# Side-chain replacements in a minibinder against a bacterial DUF7710 protein

The target was a bacterial DUF7710 domain-containing protein, possibly a single domain of it, and the binder was a helical protein of 93 residues.

Target sequence: MEFVWVFNGEGSRFASAAFSELILADTWIKQHQLTGVLTRYPINIGVYDWAIENGFFKVSKEAHIDSQFIGKFTTAGMEHYHYINGERD

Starting binder: MRFSDLSPEQKEIVRLFLESYFGGGSPVAERLIRAVEEGNAEDVERALEGEDGKAYSKRQVLLDFRRYIKSSSPEDAEILRVFYRDLKRLLSQ

Modelled complex:
Amino acid sequence: MEFVWVFNGEGSRFASAAFSELILADTWIKQHQLTGVLTRYPINIGVYDWAIENGFFKVSKEAHIDSQFIGKFTTAGMEHYHYINGERD
Amino acid sequence: MRFSDLSPEQKEIVRLFLESYFGGGSPVAERLIRAVEEGNAEDVERALEGEDGKAYSKRQVLLDFRRYIKSSSPEDAEILRVFYRDLKRLLSQ
């Protein structure tokens, strides 16, 4: 399964970068002294579906299949790193 | 205002995030909600110990929760902040 690293700046609803490799993202974040979160996303599968396949989430009630729940889905199971002023926290 | 003062509908907003984040089949979300609702710091810590040796970092959970709040609608963010403040207070005890 292929992955991409996506960066969201602090306070932003928009991702501002995607990288194929962690080191590329790390370098860019350090270069610009950025604060935010870098998250590893699987390619060609939604986070909700990925979480179910990988045992990070189990559907157990009707609300879990609502479109708003799926569209906002996140999980602790996704590898991610918080940055403060370009440095990993 | 405390999390325990929220309506069932408002509490559901918090519950759905926690179920997503910790996993719908995992007991962590329910244990955490109950602990925060009761104001029991020991039970909050116990909930974050997780299952089968998978403990959650207090710092990471709080940072991830803040991230979720900042990406939420203004209405949801206000509700989520009520829980966040109670959780943070209990974790500092």

The site had two neighboring regions. Binder helix 1 lay along target Lys61, Ala63, His64, Phe69 and residues 73 to 76, while helix 4 faced target strands bearing Val37, His80 and His82 and a loop around Gly11.

All structures and binding effects described here were predicted, and none was measured. Each mutant was made from and compared with the parent, meaning the best design up to that point. Replacements were always in the binder.

## Glycine 24 to proline

The binder with proline at position 24 was predicted to bind far less avidly than the parent. Gly24 lay in a loop that grazed target Phe57 and Lys58, and the mutant could not be placed reliably on the target. Proline restricts the backbone and lacks an amide hydrogen, which may have been incompatible with this loop.

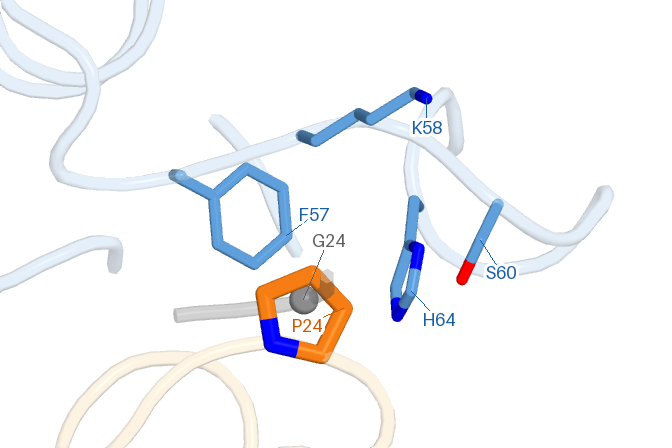
Glycine 24 to proline near target Phe57, Lys58, Ser60 and His64, with the old residue gray, the new one orange and the target blue. Each close-up shows one of several predicted models, with close polar atoms joined by dashes; the text follows the consensus of the predictions, so the two can differ.

## Glutamate 12 to glutamine, aspartate 64 to histidine, lysine 70 to tyrosine

With these replacements in place, predicted binding was weaker than for the parent. Gln12 lost the salt bridge to target Lys61. His64 still leaned on target His80 but lacked the aspartate's hydrogen bonds to His80 and His82. Tyr70 traded a salt bridge with target Glu10 for contact with Arg13, including a backbone hydrogen bond. The polar losses probably outweighed the gains, although none was isolated.

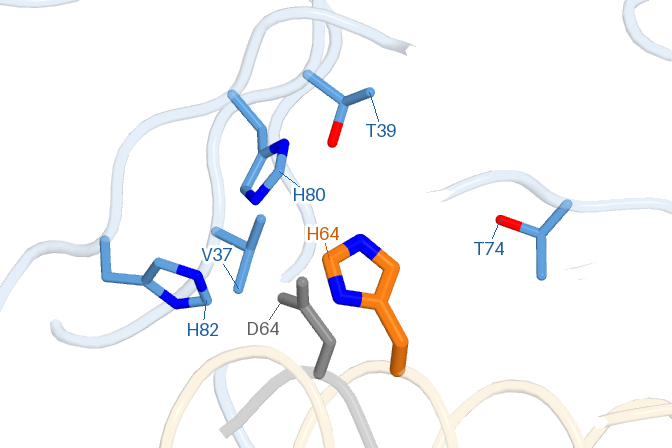
Aspartate 64 to histidine, with target Val37, Thr39, Thr74, His80 and His82.

## Serine 20 to threonine, phenylalanine 22 to glutamine, aspartate 64 to leucine

This mutant lost much of its predicted affinity, and no dependable complex emerged. Ser20 had nestled against target Phe69 and Phe73 while hydrogen-bonding to the Thr74 backbone, so an added methyl group may have crowded it. Leucine could not supply the hydrogen bonds of Asp64. Phe22 had made no lasting target contact.

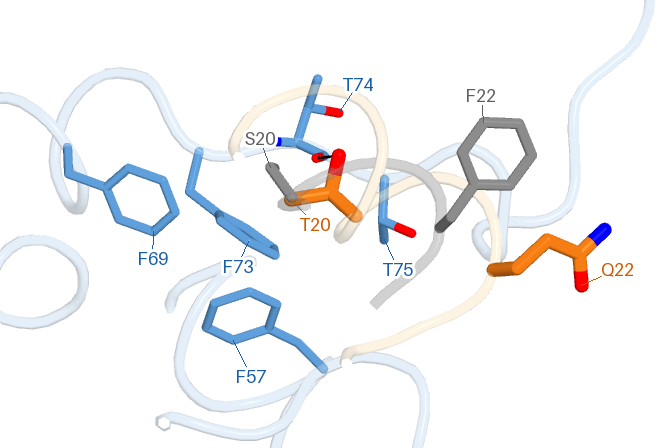
Serine 20 to threonine and phenylalanine 22 to glutamine, with target Phe57, Phe69, Phe73, Thr74 and Thr75.

## Isoleucine 33 to alanine

Alanine at position 33 made the binder bind better in the prediction, and this mutant became the parent. Neither side chain, in helix 2, had steady contact with the target. Elsewhere, binder Arg67 switched its hydrogen bond from target Thr39 to the Ser12 backbone, and binder Tyr68 settled against target Thr74. The smaller residue may have let the helices shift, an indirect effect at most.

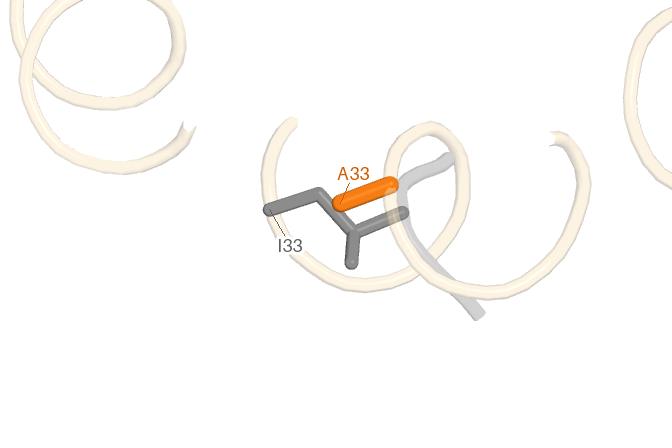
Isoleucine 33 to alanine, with no target residue near enough to draw.

## Glutamate 12 to aspartate, glutamate 19 to lysine, arginine 59 to glutamine

The prediction for this combination was a far worse binder, with no credible placement on the target. All the original residues had formed salt bridges: Glu12 and Glu19 with target Lys61, and Arg59 with target Asp89. The replacements shortened, reversed and removed a charge, respectively. Repulsion between Lys19 and target Lys61 was one plausible contributor.

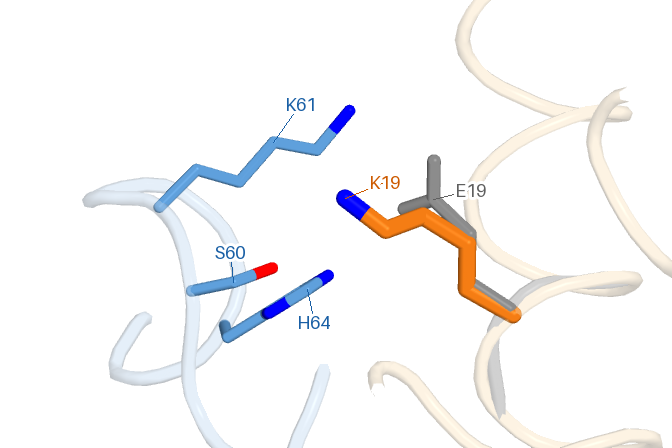
Glutamate 19 to lysine, overlaid on the parent's pose, with target Ser60, Lys61 and His64.

## Glycine 24 to serine

The binder with serine at position 24 was expected to bind far less avidly than the parent. Where glycine had only brushed the target, serine rested against Phe57 and hydrogen-bonded to the Lys58 backbone. Binder Arg67 lost its bond to target Ser12, but other contacts formed, so the interface did not readily explain so large a decline.

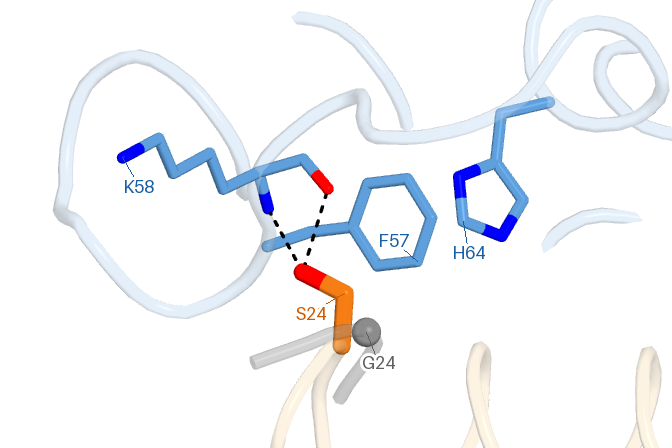
Glycine 24 to serine, with target Phe57, Lys58 and His64.

## Glutamate 12 to tyrosine

With tyrosine at position 12, modelled binding was weaker than for the parent. The ring lay against target Ala63, but the salt bridge to Lys61 disappeared, as did the bond from binder Arg67 to target Ser12. This single replacement suggested that a charge partner for Lys61 was worth more here than extra nonpolar contact.

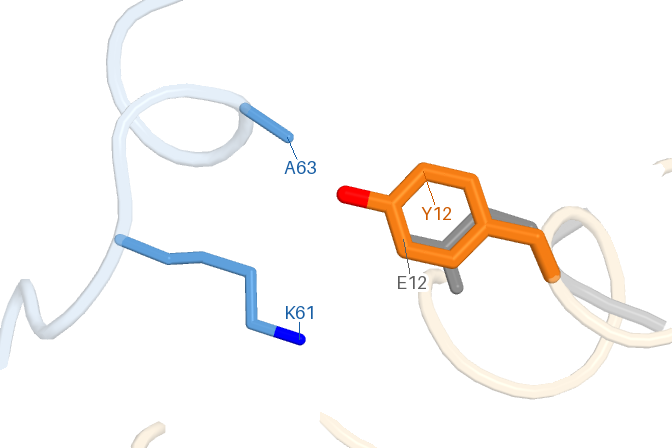
Glutamate 12 to tyrosine, with target Lys61 and Ala63.

## Glutamate 12 to glutamine, serine 20 to valine, tyrosine 68 to methionine

This mutant lost a great deal of computed affinity, and its position on the target was uncertain. Glutamine removed the charge facing target Lys61, valine lacked the hydroxyl that had reached the Thr74 backbone, and methionine replaced the ring that had lain against Thr74. Their separate costs could not be distinguished.

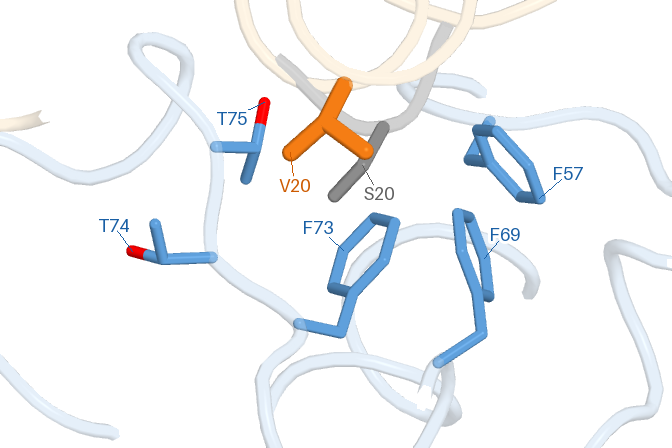
Serine 20 to valine, with target Phe57, Phe69, Phe73, Thr74 and Thr75.

## Leucine 63 to phenylalanine

Phenylalanine at position 63 worsened predicted binding. Leucine had rested against target His82, and the larger ring also reached Glu10, Gly36 and Val37. However, binder Asp64 lost its hold on target His80, and binder Arg67 moved its hydrogen bond from target Ser12 to Asn8. The added bulk apparently gained surface at the expense of its neighbors' interactions.

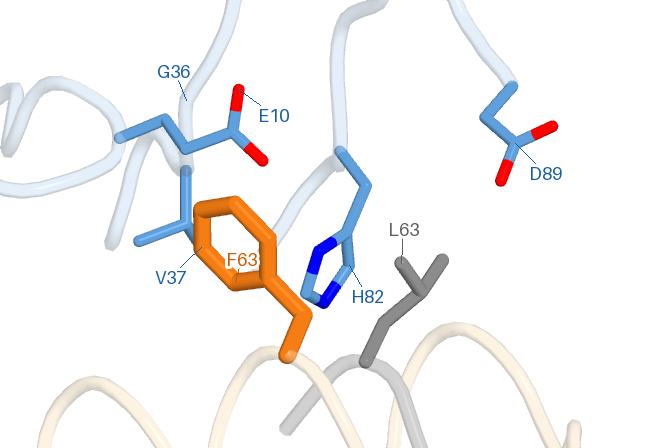
Leucine 63 to phenylalanine, with target Glu10, Gly36, Val37, His82 and Asp89.

## Glycine 24 to serine, glutamine 60 to aspartate, phenylalanine 65 to leucine

Together these gave a better predicted binder, which became the parent. Ser24 again met target Phe57 and bonded to the Lys58 backbone, now also lying against Lys58 and forming a main-chain hydrogen bond with Phe56. Asp60 only skimmed target His82, position 65 remained without steady target contact, and binder Tyr56 came to rest on target Ala76. Because serine alone had fared poorly, its effect evidently depended on one or both accompanying replacements.

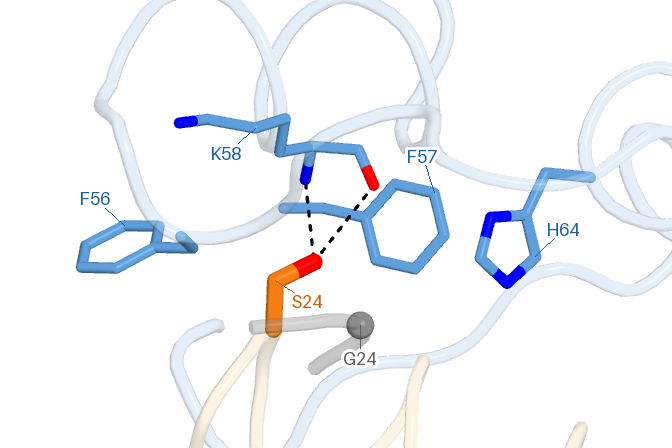
Glycine 24 to serine, with target Phe56, Phe57, Lys58 and His64.

## Serine 20 to tyrosine, serine 24 to histidine, aspartate 64 to serine

The binder with these replacements was predicted to bind far less avidly than the parent, and no trustworthy arrangement was found. Bulky rings replaced both serines, which had hydrogen-bonded to the target backbone and may have needed to stay small. Ser64 also lacked the charge and reach with which aspartate had engaged target His80 and His82.

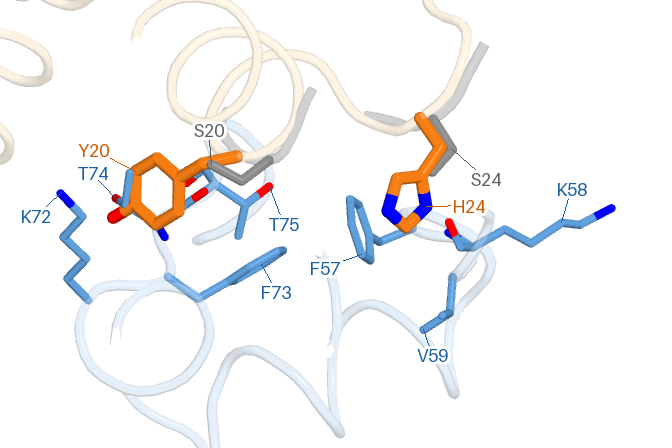
Serine 24 to histidine and serine 20 to tyrosine, overlaid on the parent's pose, with target Phe57, Lys58, Val59 and residues 72 to 75.

## Glutamate 19 to aspartate

With aspartate at position 19, predicted binding was about the same, and the parent was retained. The shorter acid kept the salt bridge to target Lys61 and the hydrogen bond to His64, and also pressed against His64. Binder Phe17 and Ser24 lost some contacts. Either length of acid seemed to serve.

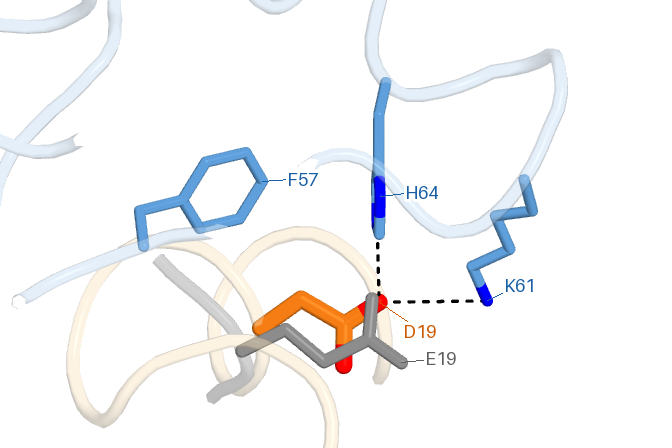
Glutamate 19 to aspartate, with target Phe57, Lys61 and His64.

## Arginine 15 to glutamate

The Glu15 mutant roughly kept its predicted affinity and was not carried forward. Arg15 had no persistent target contact in the parent, and glutamate came only to the fringe of target Lys61. A complementary charge apparently offered little without forming a salt bridge.

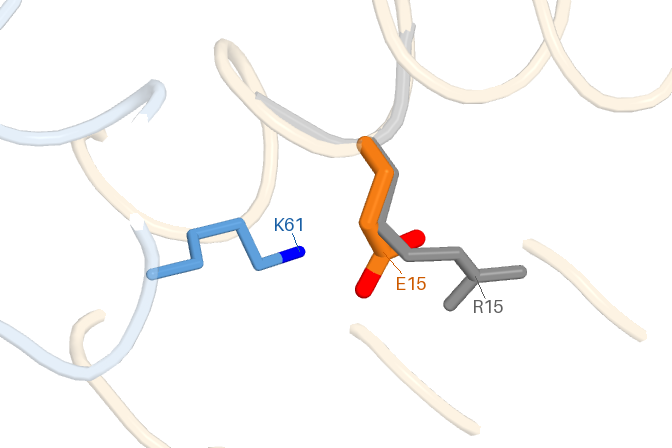
Arginine 15 to glutamate, with target Lys61.

## Glutamate 12 to tryptophan, glutamate 19 to aspartate, tyrosine 56 to glutamine

These replacements made predicted binding far worse and left the binder without a well-defined position. Asp19 had been tolerated alone, so suspicion fell on the others. Tryptophan could not form the salt bridge to target Lys61, and glutamine removed the ring that had covered target Ala76.

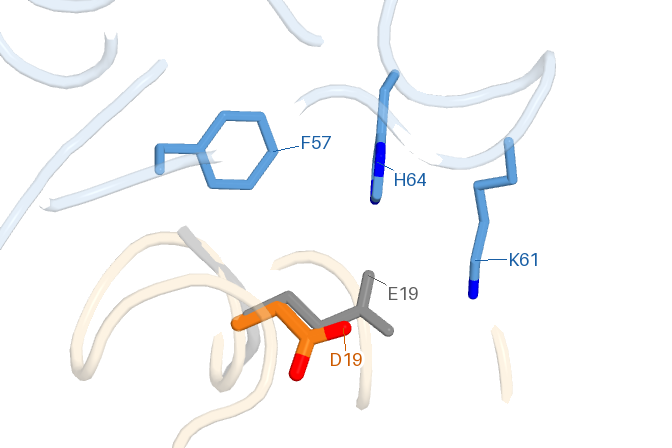
Glutamate 19 to aspartate, overlaid on the parent's pose, with target Phe57, Lys61 and His64.

## Glycine 23 to tryptophan, arginine 67 to tyrosine, tyrosine 68 to tryptophan

The result was a far worse predicted binder. Gly23 had scarcely reached target Phe56, whereas Trp23 spread across a patch including Trp50, Phe56, Phe73 and Met78. Tyr67 left target Val37 for Glu10, Gly36 and His82, and Trp68 stayed against Lys72 and Thr74. Meanwhile, binder Phe17 and Tyr21 lost contacts with target Thr74 and Thr75, suggesting that the added bulk had unseated helix 1.

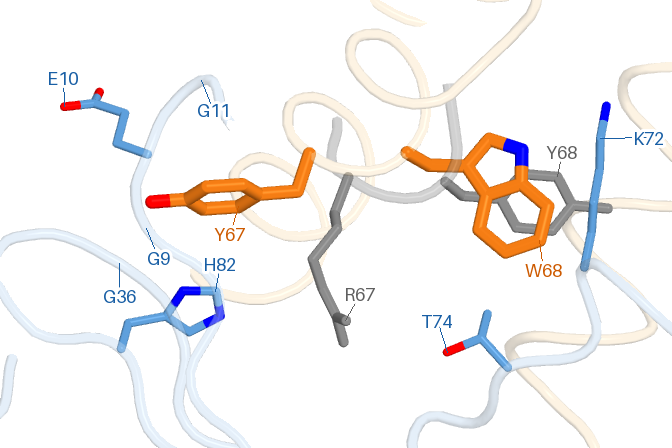
Arginine 67 to tyrosine and tyrosine 68 to tryptophan, with target Gly9, Glu10, Gly11, Gly36, Lys72, Thr74 and His82.

## Leucine 16 to alanine, glutamate 19 to glycine, serine 20 to threonine

This mutant was expected to bind far less avidly than the parent and yielded no convincing complex. Alanine shortened the side chain that had covered target Ala63 and Phe69. Glycine removed the acid serving Lys61 and His64, and may have destabilized helix 1. Threonine again enlarged the closely fitted Ser20.

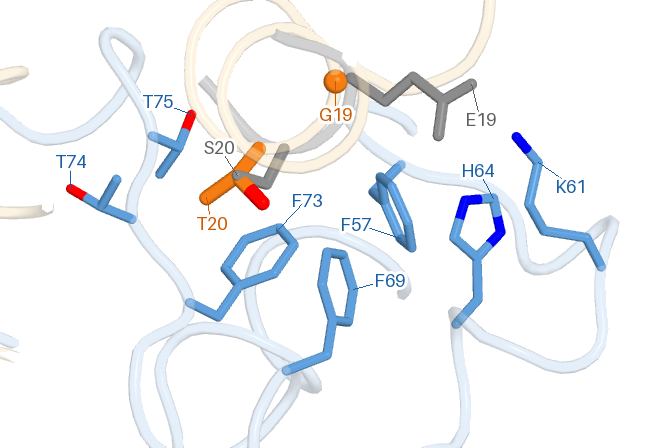
Serine 20 to threonine and glutamate 19 to glycine, overlaid on the parent's pose, with target Phe57, Lys61, His64, Phe69 and residues 73 to 75.

## Glutamate 19 to aspartate, arginine 67 to glutamine, lysine 70 to leucine

With these replacements in place, computed binding was stronger, and the mutant became the parent. Asp19 held target Lys61 and His64 as before. Gln67 exchanged contact with target Val37 for a hydrogen bond to the Ser12 backbone. Leu70 extended its contact from target Gly11 to Ser12 and made a backbone hydrogen bond with Arg13. Since Asp19 alone had been neutral, the gain probably arose at this target loop, despite some lost contacts at binder Phe17, Tyr21 and Ser24.

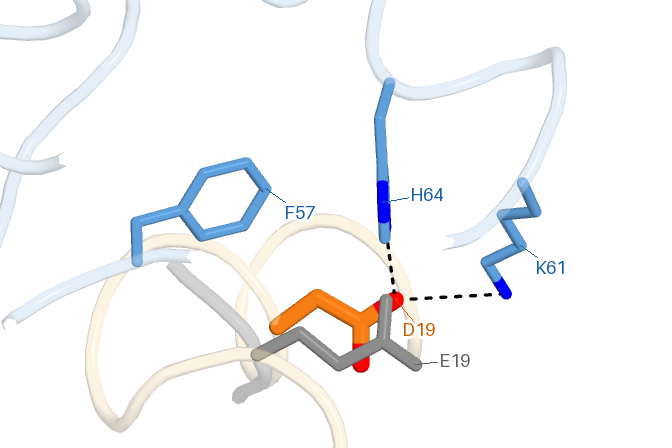
Glutamate 19 to aspartate, with target Phe57, Lys61 and His64.

## Arginine 15 to lysine, leucine 16 to methionine, leucine 63 to phenylalanine

This mutant lost predicted affinity. Lys15 made no steady target contact, Met16 preserved the contacts with target Ala63 and Phe69, and Phe63 again spread toward Glu10, Gly36 and Val37. Binder Tyr21 and Ser24 regained main-chain hydrogen bonds, but Asp19 let go of target Lys61 and His64. That loss and Phe63, already unfavorable alone, were plausible causes.

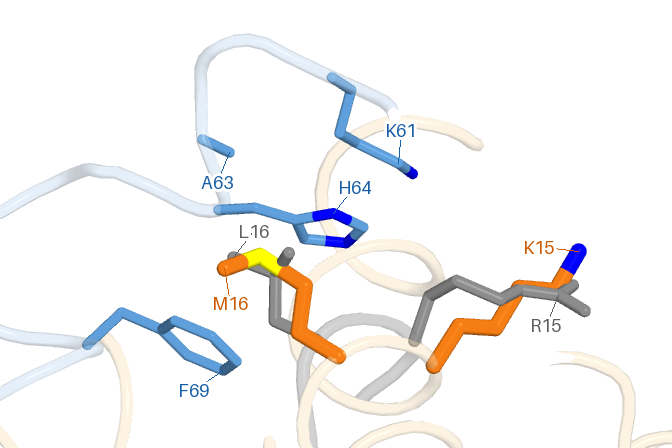
Leucine 16 to methionine and arginine 15 to lysine, with target Lys61, Ala63, His64 and Phe69.

## Leucine 16 to isoleucine

Isoleucine at position 16 made the binder bind worse in the prediction. It kept contact with target Phe69 but no longer reached Ala63, and binder Asp76 lost its salt bridge to target Lys72. The two side chains are isomers, so branching closer to the backbone probably spoiled the fit.

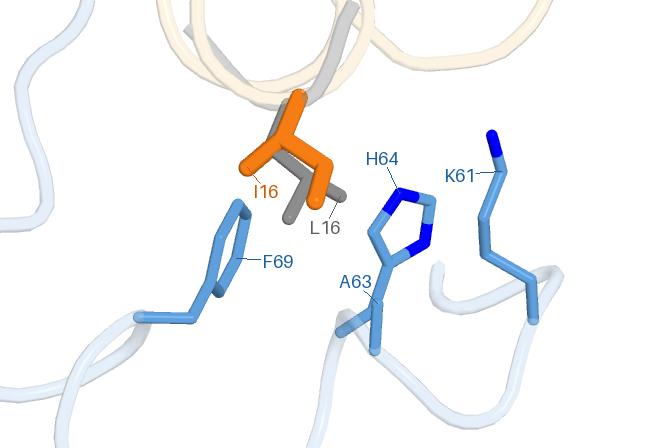
Leucine 16 to isoleucine, with target Lys61, Ala63, His64 and Phe69.

## What the target wants from a binder

The best design carried Asp19, Ser24, Ala33, Asp60, Leu65, Gln67 and Leu70. It was predicted to bind far better than the starting binder, with a confidently modelled interface.

Final binder: MRFSDLSPEQKEIVRLFLDSYFGSGSPVAERLARAVEEGNAEDVERALEGEDGKAYSKRDVLLDLRQYILSSSPEDAEILRVFYRDLKRLLSQ

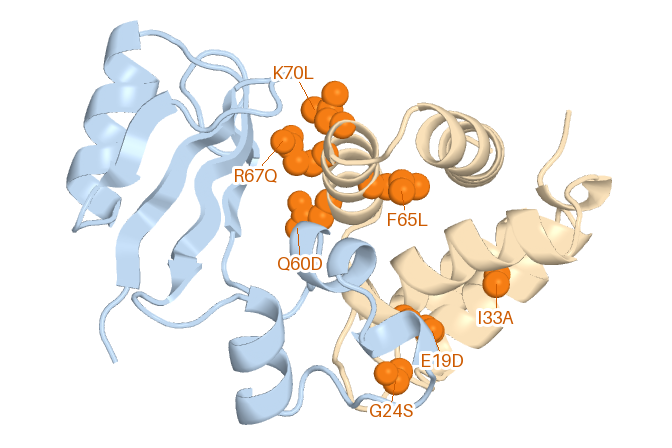
The final complex, with the target pale blue, the binder pale orange and side chains that differ from the start as orange spheres.

Along helix 1, the predictions favored Glu12 and either acid at position 19 facing target Lys61, and leucine at position 16 covering target Ala63 and Phe69. They also favored the small, hydrogen-bonding Ser20 beside target Thr74, although it was never replaced alone. Binder Tyr21, left unchanged throughout, lay against target Thr75 and Ala76.

Along helix 4, they favored leucine at position 63, Asp64 bonded to target His80 and His82, and Gln67 with Leu70 against the target loop from Gly11 to Arg13. The evidence for the last three came only from combined replacements. Binder Tyr56 and Tyr68 supplied further packing, while Arg59 and Asp76 paired with target Asp89 and Lys72.

The predictions argued against proline at position 24, phenylalanine at position 63, isoleucine at position 16 and removing the acids near target Lys61. Large aromatic replacements added contacts without improving predicted binding. Ser24 was favored only alongside Asp60 and Leu65, and the benefit of Ala33 showed that positions away from the interface also deserve attention.